# Side-chain replacements in a superoxide dismutase minibinder

The target was superoxide dismutase [Cu-Zn] from *Falsiroseomonas bella*.

Target sequence: MRKAFGLAFLLSLPLAAGTQAQAGLQPQLPEGTPQAQGSFIDPKGERIGSAHLADTPNGVLITVELRNLPPGVHAFHVHETGRCEADGGFRSAGGHYAPRGHQHGYLVQGGAHAGDMPNQQVGEDGMLRAQVMNDKVTLRPGEASLLDRDGSAIVLHAQADDHRSQPAGDAGGRIACAVIERRG

Starting binder sequence: GLEGLSEDERDRVRKRRSRLRDIKAFLARLEENPDGSDISKDTYEFLIEQAREYGFLPPSPEDQ

The two are predicted to dock like this:
Amino acid sequence: MRKAFGLAFLLSLPLAAGTQAQAGLQPQLPEGTPQAQGSFIDPKGERIGSAHLADTPNGVLITVELRNLPPGVHAFHVHETGRCEADGGFRSAGGHYAPRGHQHGYLVQGGAHAGDMPNQQVGEDGMLRAQVMNDKVTLRPGEASLLDRDGSAIVLHAQADDHRSQPAGDAGGRIACAVIERRG
Amino acid sequence: GLEGLSEDERDRVRKRRSRLRDIKAFLARLEENPDGSDISKDTYEFLIEQAREYGFLPPSPEDQ
């Protein structure tokens, strides 16, 4: 048996694939930082992107990348139920995540919902790449946990959130949904 | 209050209270515009279903 055959086989096999999977994590987080992730699907059930969540000392940092989106301004919310069923237009995700009972919107006294976040802009290339800090939620156990028994979902809407119309900012239909799942 | 409840029970109470607030806000908008033409179709359908589930509206004829 020739040594050259075994060497070529070992170099091609596993280390590059495993290393690339680990090197894809961004940023390098302090040890023990709670994390979550999600895969976005569209109304046809097609996978169109991903979310990563890190519970930092200053809130949950949400990093998203989506493709194949219509250009324009889109509402972007955490919903109260970790179910993304495309057949029902993502109604399965429930309403906005609001464990503290606030009204909808940044522009309303008595708002916002904990799941309310700024609008996201999609350019002509159909791409969304964004980071959003949400300091009203946590990945740890407790009142505003995104990882409670019912879970939670991140939803992108067809229209912009007007930040004041009750109860959902008149944002239109749900065009992308990702179930938030613990990573680790 | 919420004292004496498990975390699961507290979570259910908080979510129910949040849903009731949204339903009441929706019904107030319908009082001003009964056909709901100023509300997106998806929001309208979701909140009608929630209002029926919580007993604010009669069951749908289609579900009877």
């Amino acid at each position: 048996m020739r040594k050259a055959f075994g060497l070529a086989f070992l170099l091609s096999l596993p280390l590059a694939a495993g290393t690339q999977a680990q090197a894809g994590l961004q940023p390098q987080l302090p040890e023990g930082t709670p994390q979550a992730q999600g895969s976005f699907i569209d109304p046809k059930g097609e996978r169109i992107g991903s979310a990563h969540l890190a519970d930092t000392p200053n809130g949950v940092l949400i990093t998203v990348e989506l493709r194949n989106l219509p250009p324009g301004v889109h509402a972007f919310h955490v919903h109260e139920t970790g179910r993304c069923e495309a057949d029902g237009g993502f109604r399965s995700a429930g309403g906005h995540y609001a464990p503290r009972g606030h009204q909808h919107g940044y522009l309303v006294q008595g708002g916002a919902h904990a799941g309310d976040m700024p609008n996201q802009q999609v350019g002509e290339d159909g791409m969304l790449r964004a980071q959003v800090m949400n300091d009203k939620v946590t990945l740890r156990p407790g009142e505003a946990s995104l990882l409670d028994r019912d879970g939670s979902a991140i939803v992108l809407h067809a229209q912009a959130d007007d930040h004041r119309s009750q109860p959902a900012g008149d944002a239109g239909g749900r065009i992308a949904c990702a179930v938030i799942e613990r990573r680790g | 209050g919420l004292e004496g409840l498990s975390e699961d029970e507290r979570d259910r109470v908080r979510k129910r209270r949040s849903r009731l607030r949204d339903i009441k806000a929706f019904l107030a908008r319908l009082e001003e515009n009964p056909d709901g033409s100023d509300i997106s179709k998806d929001t309208y359908e979701f909140l009608i279903e929630q209002a029926r589930e919580y007993g604010f509206l009669p069951p749908s004829p289609e579900d009877q």

Nothing here was measured; every structure and every effect on binding is a computed prediction.

## Step 1: R19K and D42Y

The binder's Arg19, in helix 1, formed a salt bridge with the target's Glu80, while its Asp42, in helix 2, lay against the target's Gly173 and hydrogen-bonded to its backbone. Compared with the incumbent (the best design so far, here the starting binder), the variant carrying R19K and D42Y showed a predicted loss of affinity. It could not be placed reliably on the target, leaving its contacts unknown. Either lysine's shorter reach or tyrosine's bulk might have been responsible.

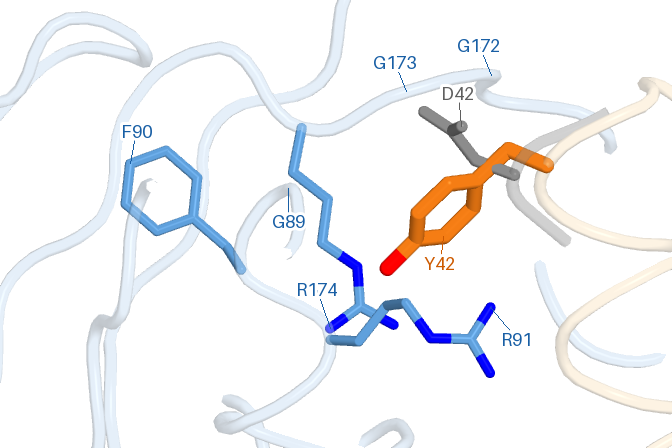
D42Y near the target's Arg91, Gly173 and Arg174, with the old side chain gray, the new one orange and target residues blue. Each close-up shows one of several predicted models, with close polar atoms joined by dashes; a bond that most other predictions lack is treated as absent in the text.

## Step 2: D11Q and K15R

Both replacements lay in helix 1, facing the target's Asp148 and Asp150. The binder's Asp11 touched Asp148 despite their like charges, and its Lys15 made salt bridges to both aspartates. Predicted binding by the D11Q/K15R variant trailed that of the incumbent, and no trustworthy complex emerged. Removing a repulsion while keeping a positive charge looks harmless, so charge alone did not explain the result.

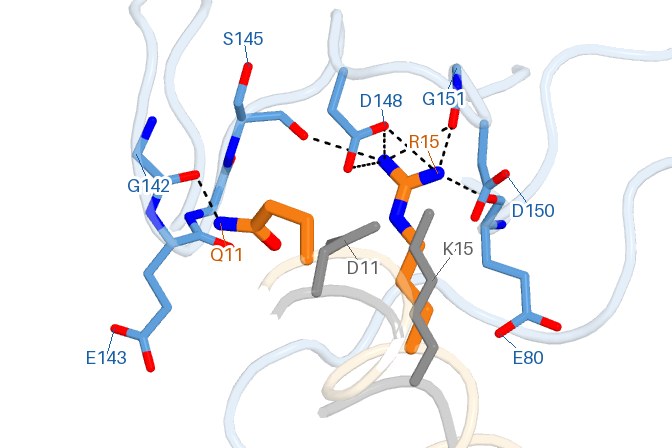
D11Q and K15R beside the target's Glu80, Asp148 and Asp150.

## Step 3: R19L

This step changed only the binder's Arg19, the partner of the target's Glu80. With R19L, the binder was expected to bind worse, and its position on the target was uncertain. Leucine cannot form a salt bridge, which suggested that pairing with Glu80 mattered.

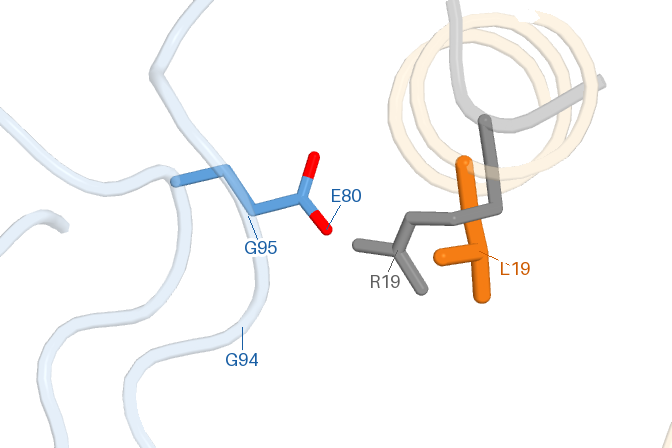
R19L near the target's Glu80, Gly94 and Gly95.

## Step 4: S40D

The binder's Ser40, in the loop before helix 2, only grazed the target's Gly172. Relative to the incumbent, the binder carrying S40D showed a large predicted gain in affinity, and it became the new incumbent.

Asp40 packed against the target's Gly172 and Asp170, despite sharing the latter's charge. The binder's Asp42 gained contact with the target's Gly172 and a salt bridge to Arg174. Farther away, the binder's Asp8 settled against the target's Arg149, while its Ala25 left the target's Gln166. Aspartate often stabilizes the beginning of a helix, so it may have seated helix 2 well enough to outweigh the repulsion.

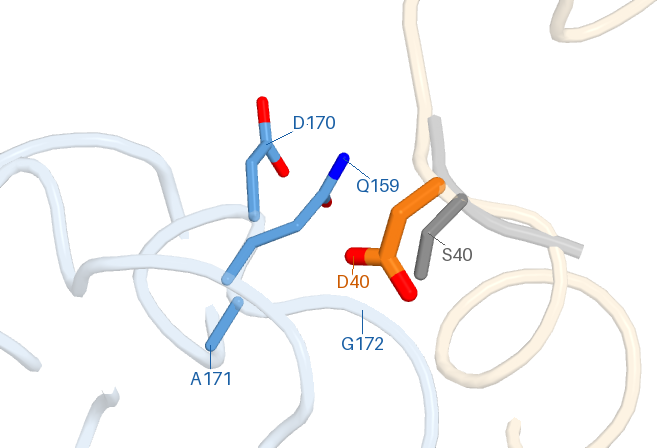
S40D beside the target's Asp170, Ala171 and Gly172.

## Step 5: D22M

The binder's Asp22, in helix 1, rested on the target's Pro167. Computed binding by the D22M variant fell short of the incumbent's.

Met22 reached the target's Gly95 as well as Pro167, and the binder's Asp42 gained a salt bridge to the target's Arg91. However, the binder's Arg21 lost its hydrogen bond to the backbone of the target's Gly101, and Asp40 drew away from the target's Asp170. The longer side chain may have bought local packing by shifting the rest of the interface.

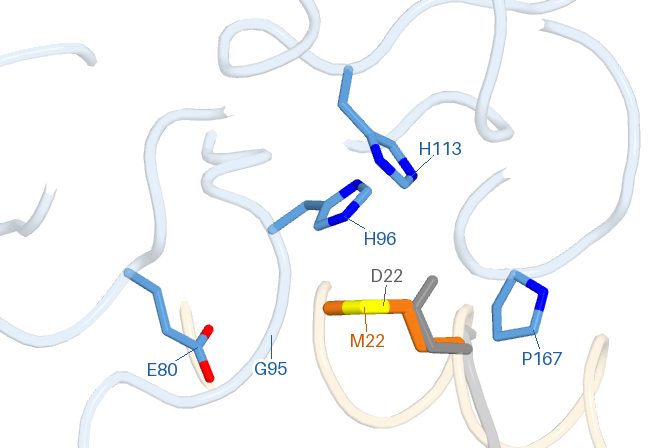
D22M near the target's Gly95, His113 and Pro167.

## Step 6: F46K

The binder's Phe46, in helix 2, lay across the target's Arg91, Gly94 and Gly95. With F46K, the binder was predicted to bind far worse, and no dependable binding arrangement was found. Glycines expose flat backbone that an aromatic ring can cover. Lysine probably gave up that packing while bringing a positive charge close to Arg91.

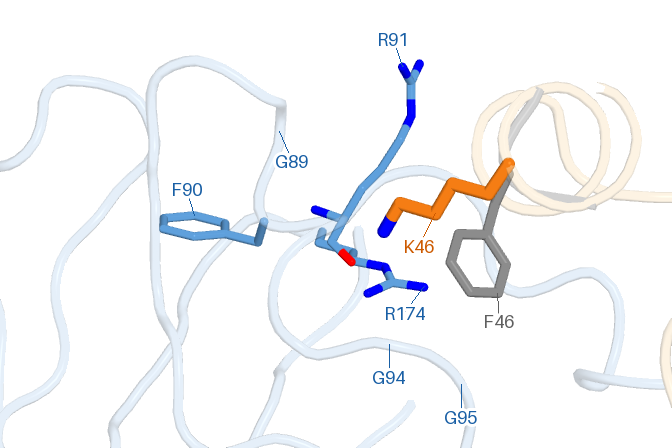
F46K, laid onto the earlier design's pose, near the target's Arg91, Gly94 and Gly95.

## Step 7: I39L

The binder's loop residue Ile39 made only glancing contact with the target's Asp170. Against the incumbent, the binder carrying I39L showed a loss of predicted affinity.

Leu39 touched Asp170 just as lightly, but the binder's Asp40 moved off that residue, and its Asp42 lost contact with the target's Gly172. Isoleucine's particular shape may have helped hold the loop so that its neighbors could reach the target.

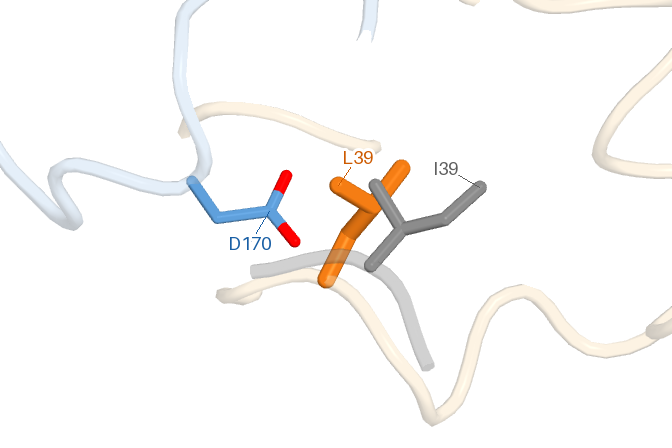
I39L near the target's Asp170.

## Step 8: F46G and L47W

In helix 2, the binder's Phe46 covered the target's Arg91, Gly94 and Gly95, and its Leu47 met the target's Pro167. Modelled binding by the F46G/L47W variant lagged behind that of the incumbent.

Gly46 scarcely reached Arg91. Trp47 stayed on Pro167, joined by the binder's Phe26, and the binder's Asp22 gained a hydrogen bond to the target's His113. Meanwhile, the binder's Asp40 stopped packing on the target's Asp170, and Asp42 lost the target's Gly172 and its salt bridge to Arg174. Losing the phenylalanine ring was a plausible cause, although tryptophan's contribution could not be separated.

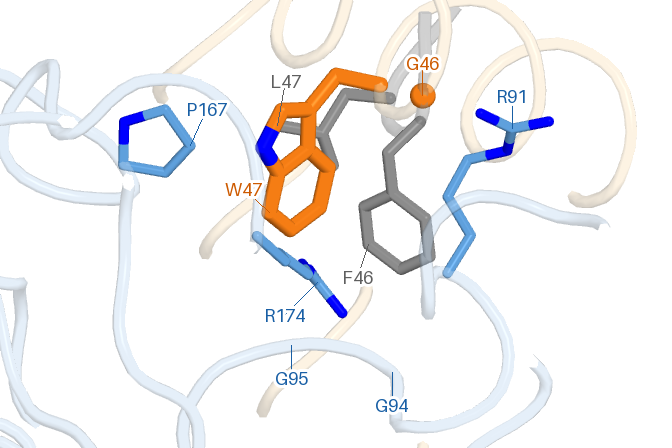
F46G and L47W near the target's Arg91, Gly94, Gly95 and Pro167.

## Step 9: R29K and F46L

The binder's Arg29, in helix 1, hydrogen-bonded to the backbone of the target's Gln166 and paired with Asp170; its Phe46 sat on the target's Arg91, Gly94 and Gly95. Once R29K and F46L were made, the binder was expected to bind far worse.

Lys29 kept the hydrogen bond but not the salt bridge, and Leu46 no longer covered Gly95. The binder's Asp40 and Asp42 slipped off the target's Asp170 and Gly172, respectively. New packing by the binder's Arg19 on the target's Glu80, and by Arg21 on the target's His102 and Gln103, apparently did not compensate. Both replacements looked conservative, yet each gave up a contact.

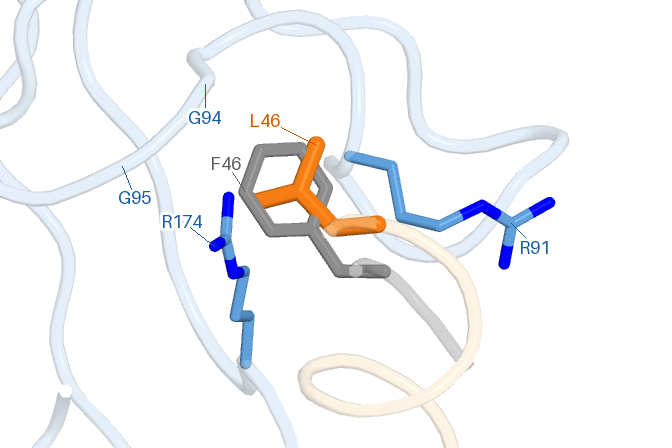
F46L near the target's Arg91, Gly94 and Gly95.

## Step 10: D40G

The binder's Asp40 packed on the target's Asp170 and Gly172. Compared with the incumbent, the binder carrying D40G showed a large predicted loss of affinity, with no convincing placement on the target. Glycine removed the side chain and probably loosened the loop. Aspartate had now outperformed both serine and glycine here.

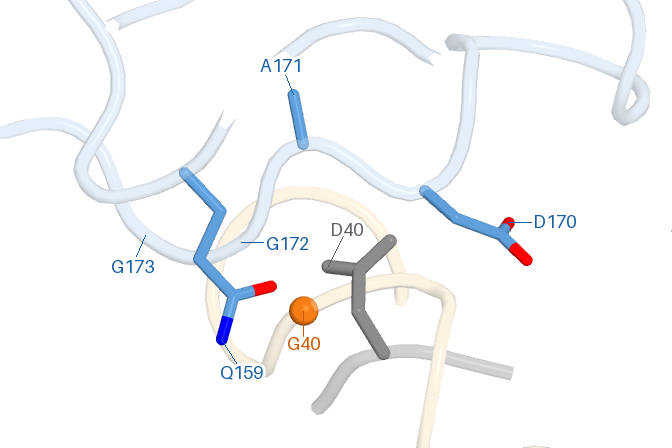
D40G beside the target's Asp170, Gly172 and Gly173.

## Step 11: K41D and I48T

Neither Lys41 nor Ile48, both in the binder's helix 2, had a steady contact with the target. Predicted binding by the K41D/I48T variant surpassed that of the incumbent, and both replacements were carried forward.

The new residues also stayed clear of the target, so contacts did not explain the gain. A negative charge often stabilizes a helix's first turn, but that remained conjecture, and neither replacement was tried alone.

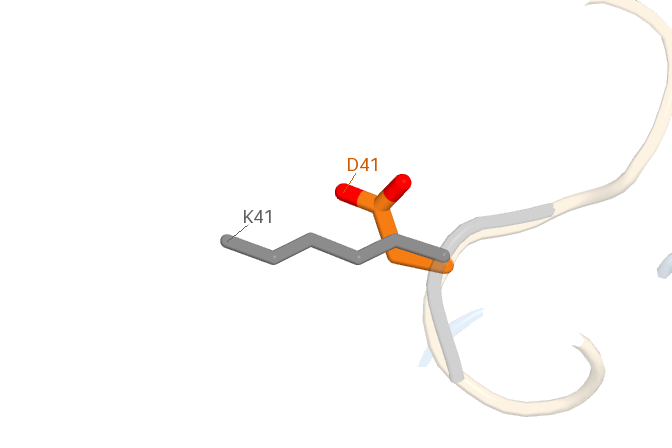
K41D, with no target residue close enough to be drawn.

## Step 12: D8W and D42S

The binder's Asp8, in helix 1, formed a salt bridge with the target's Arg149. Its Asp42 packed along the target's Gly172, Gly173 and Arg174, pairing with that arginine. With D8W and D42S, the binder was predicted to bind far worse.

Trp8 still lay against Arg149, whereas Ser42 only brushed Gly173 and Arg174. The binder's Arg12 moved away from the like-charged Arg149, but this relief was evidently insufficient. The lost salt bridges were a likely cause, with each replacement's share unknown.

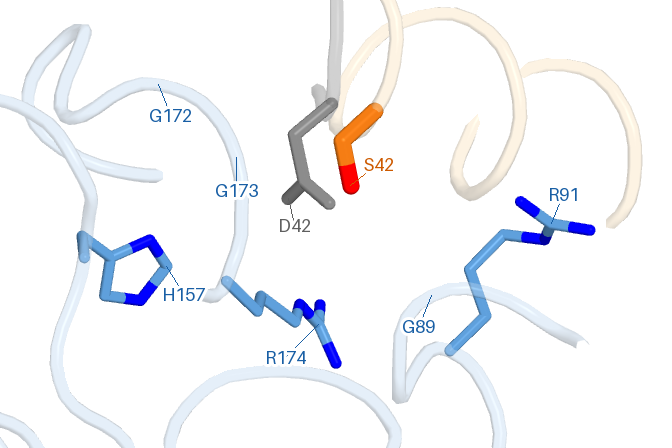
D42S near the target's Gly172, Gly173 and Arg174.

## Step 13: T43E and Q50E

In helix 2, the binder's Thr43 touched the target's Pro167, while Gln50 had no lasting target contact. Relative to the incumbent, the binder carrying T43E and Q50E showed essentially no change in predicted affinity, and the incumbent stayed.

Glu43 traded Pro167 for a salt bridge to the target's Arg174, but Glu50 sat near the target's like-charged Glu80. The binder's Ser18 gained packing and a backbone hydrogen bond with the target's Ala98, and Arg19 packed on the target's Glu80. The binder's Asp40 and Asp42 lost the target's Asp170 and Gly173, respectively. Gains and losses may simply have cancelled.

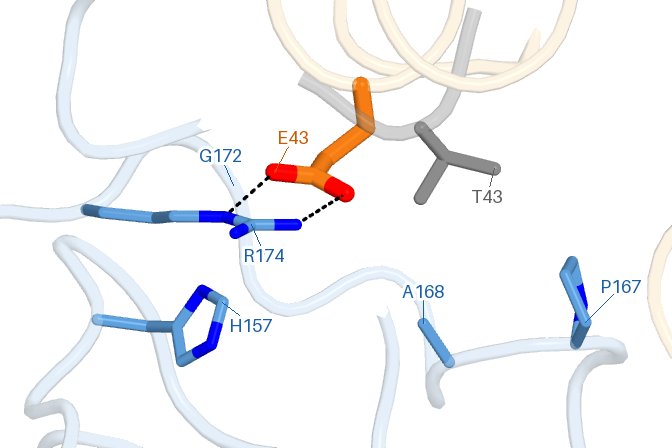
T43E near the target's Pro167 and Arg174.

## Step 14: R19K and D42W

The binder's Arg19 and Asp42 held salt bridges to the target's Glu80 and Arg174, respectively. Computed binding by the R19K/D42W variant was weaker than the incumbent's.

Lys19 hardly reached Glu80. Trp42 spread over the target's Arg91, Gly172, Gly173 and Arg174 but offered no charge. The binder's Arg21 gained a hydrogen bond to the backbone of the target's Ala98. However, the binder's Glu45 lost its salt bridge to the target's Arg91, and its Asp40 and Phe46 left the target's Gly172 and Gly95, respectively. Broader packing apparently could not repay the lost charge pairs, though the two replacements were not separated.

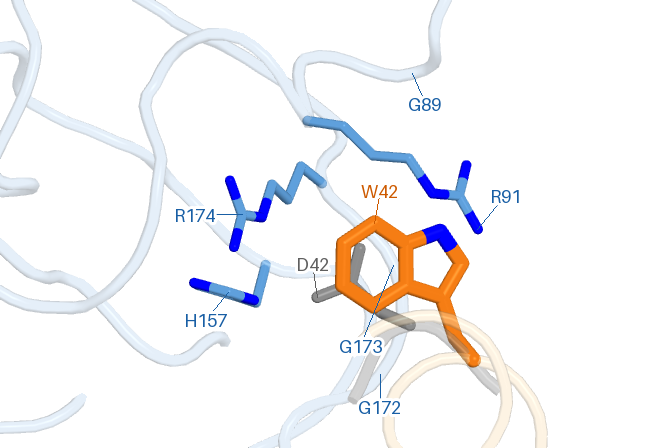
D42W near the target's Arg91, Gly172, Gly173 and Arg174.

## Step 15: R10Q and L47Q

The binder's Arg10, in helix 1, had no steady target partner, and its Leu47 rested on the target's Pro167. With R10Q and L47Q, the binder was expected to bind better, and this variant became the incumbent.

Gln10 remained out of contact, Gln47 kept the packing on Pro167, and the binder's Arg19 added packing against the target's Glu80. Position 47 thus seemed not to require a hydrophobic residue. These modest changes did not reveal which replacement helped.

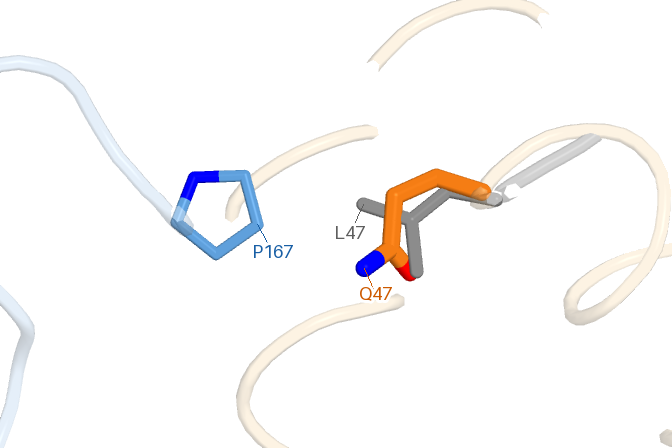
L47Q beside the target's Pro167.

## Step 16: K15E and I39V

The binder's Lys15 bridged to the target's Asp148 and Asp150 and hydrogen-bonded to the backbone of Glu80, while its Ile39 grazed the target's Asp170. Against the incumbent, the binder carrying K15E and I39V showed a large predicted loss of affinity, and the complex could not be modelled with confidence. Placing glutamate among acidic residues probably turned attraction into repulsion, although valine may also have disturbed the loop.

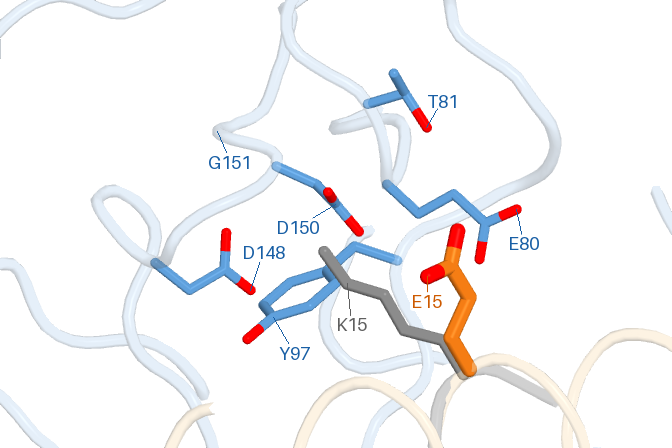
K15E, laid onto the earlier design's pose, near the target's Glu80, Asp148 and Asp150.

## What the target wants from a binder

The best design came from step 15 and carried R10Q, S40D, K41D, L47Q and I48T. It was predicted to bind far better than the starting binder, through a confidently modelled interface.

Final binder sequence: GLEGLSEDEQDRVRKRRSRLRDIKAFLARLEENPDGSDIDDDTYEFQTEQAREYGFLPPSPEDQ

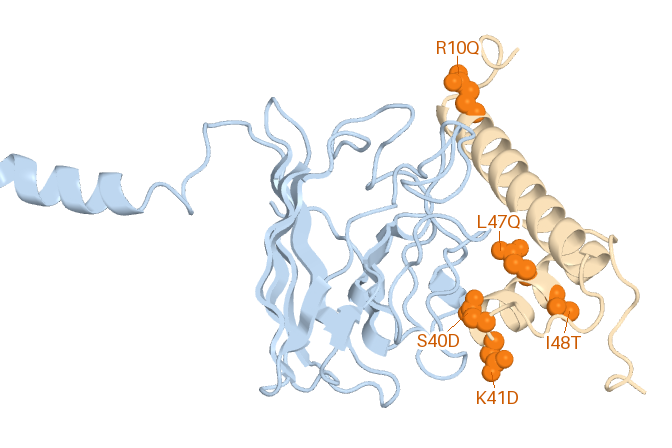
The final complex, with the target pale blue, the binder pale orange and side chains that differ from the start as orange spheres.

Along the binder's helix 1, the predictions favored complementary charges: Lys15 for the target's Asp148 and Asp150, Arg19 for Glu80, Arg29 for Asp170, and Asp8 for Arg149. Of these, only position 19 was changed alone. At binder position 22, the short aspartate was preferred to methionine beside the target's Pro167.

In the binder's loop and helix 2, the predictions favored Ile39 followed by Asp40, the only single replacement to give a large gain, which in the final model also hydrogen-bonded to the backbone of the target's Gly172. The binder's acidic Asp42 and Glu45 matched the target's Arg174 and Arg91, and its aromatic Phe46 covered the target's Gly94 and Gly95. Glutamine suited binder position 47, although it, like Gln10, Asp41 and Thr48, was supported only as part of a pair.

The predictions argued against reversing or removing paired charges, replacing the ring at binder position 46, putting glycine at position 40, and adding bulk at the expense of existing polar contacts. Even swaps between lysine and arginine, or from isoleucine to leucine, appeared only in designs predicted to bind worse.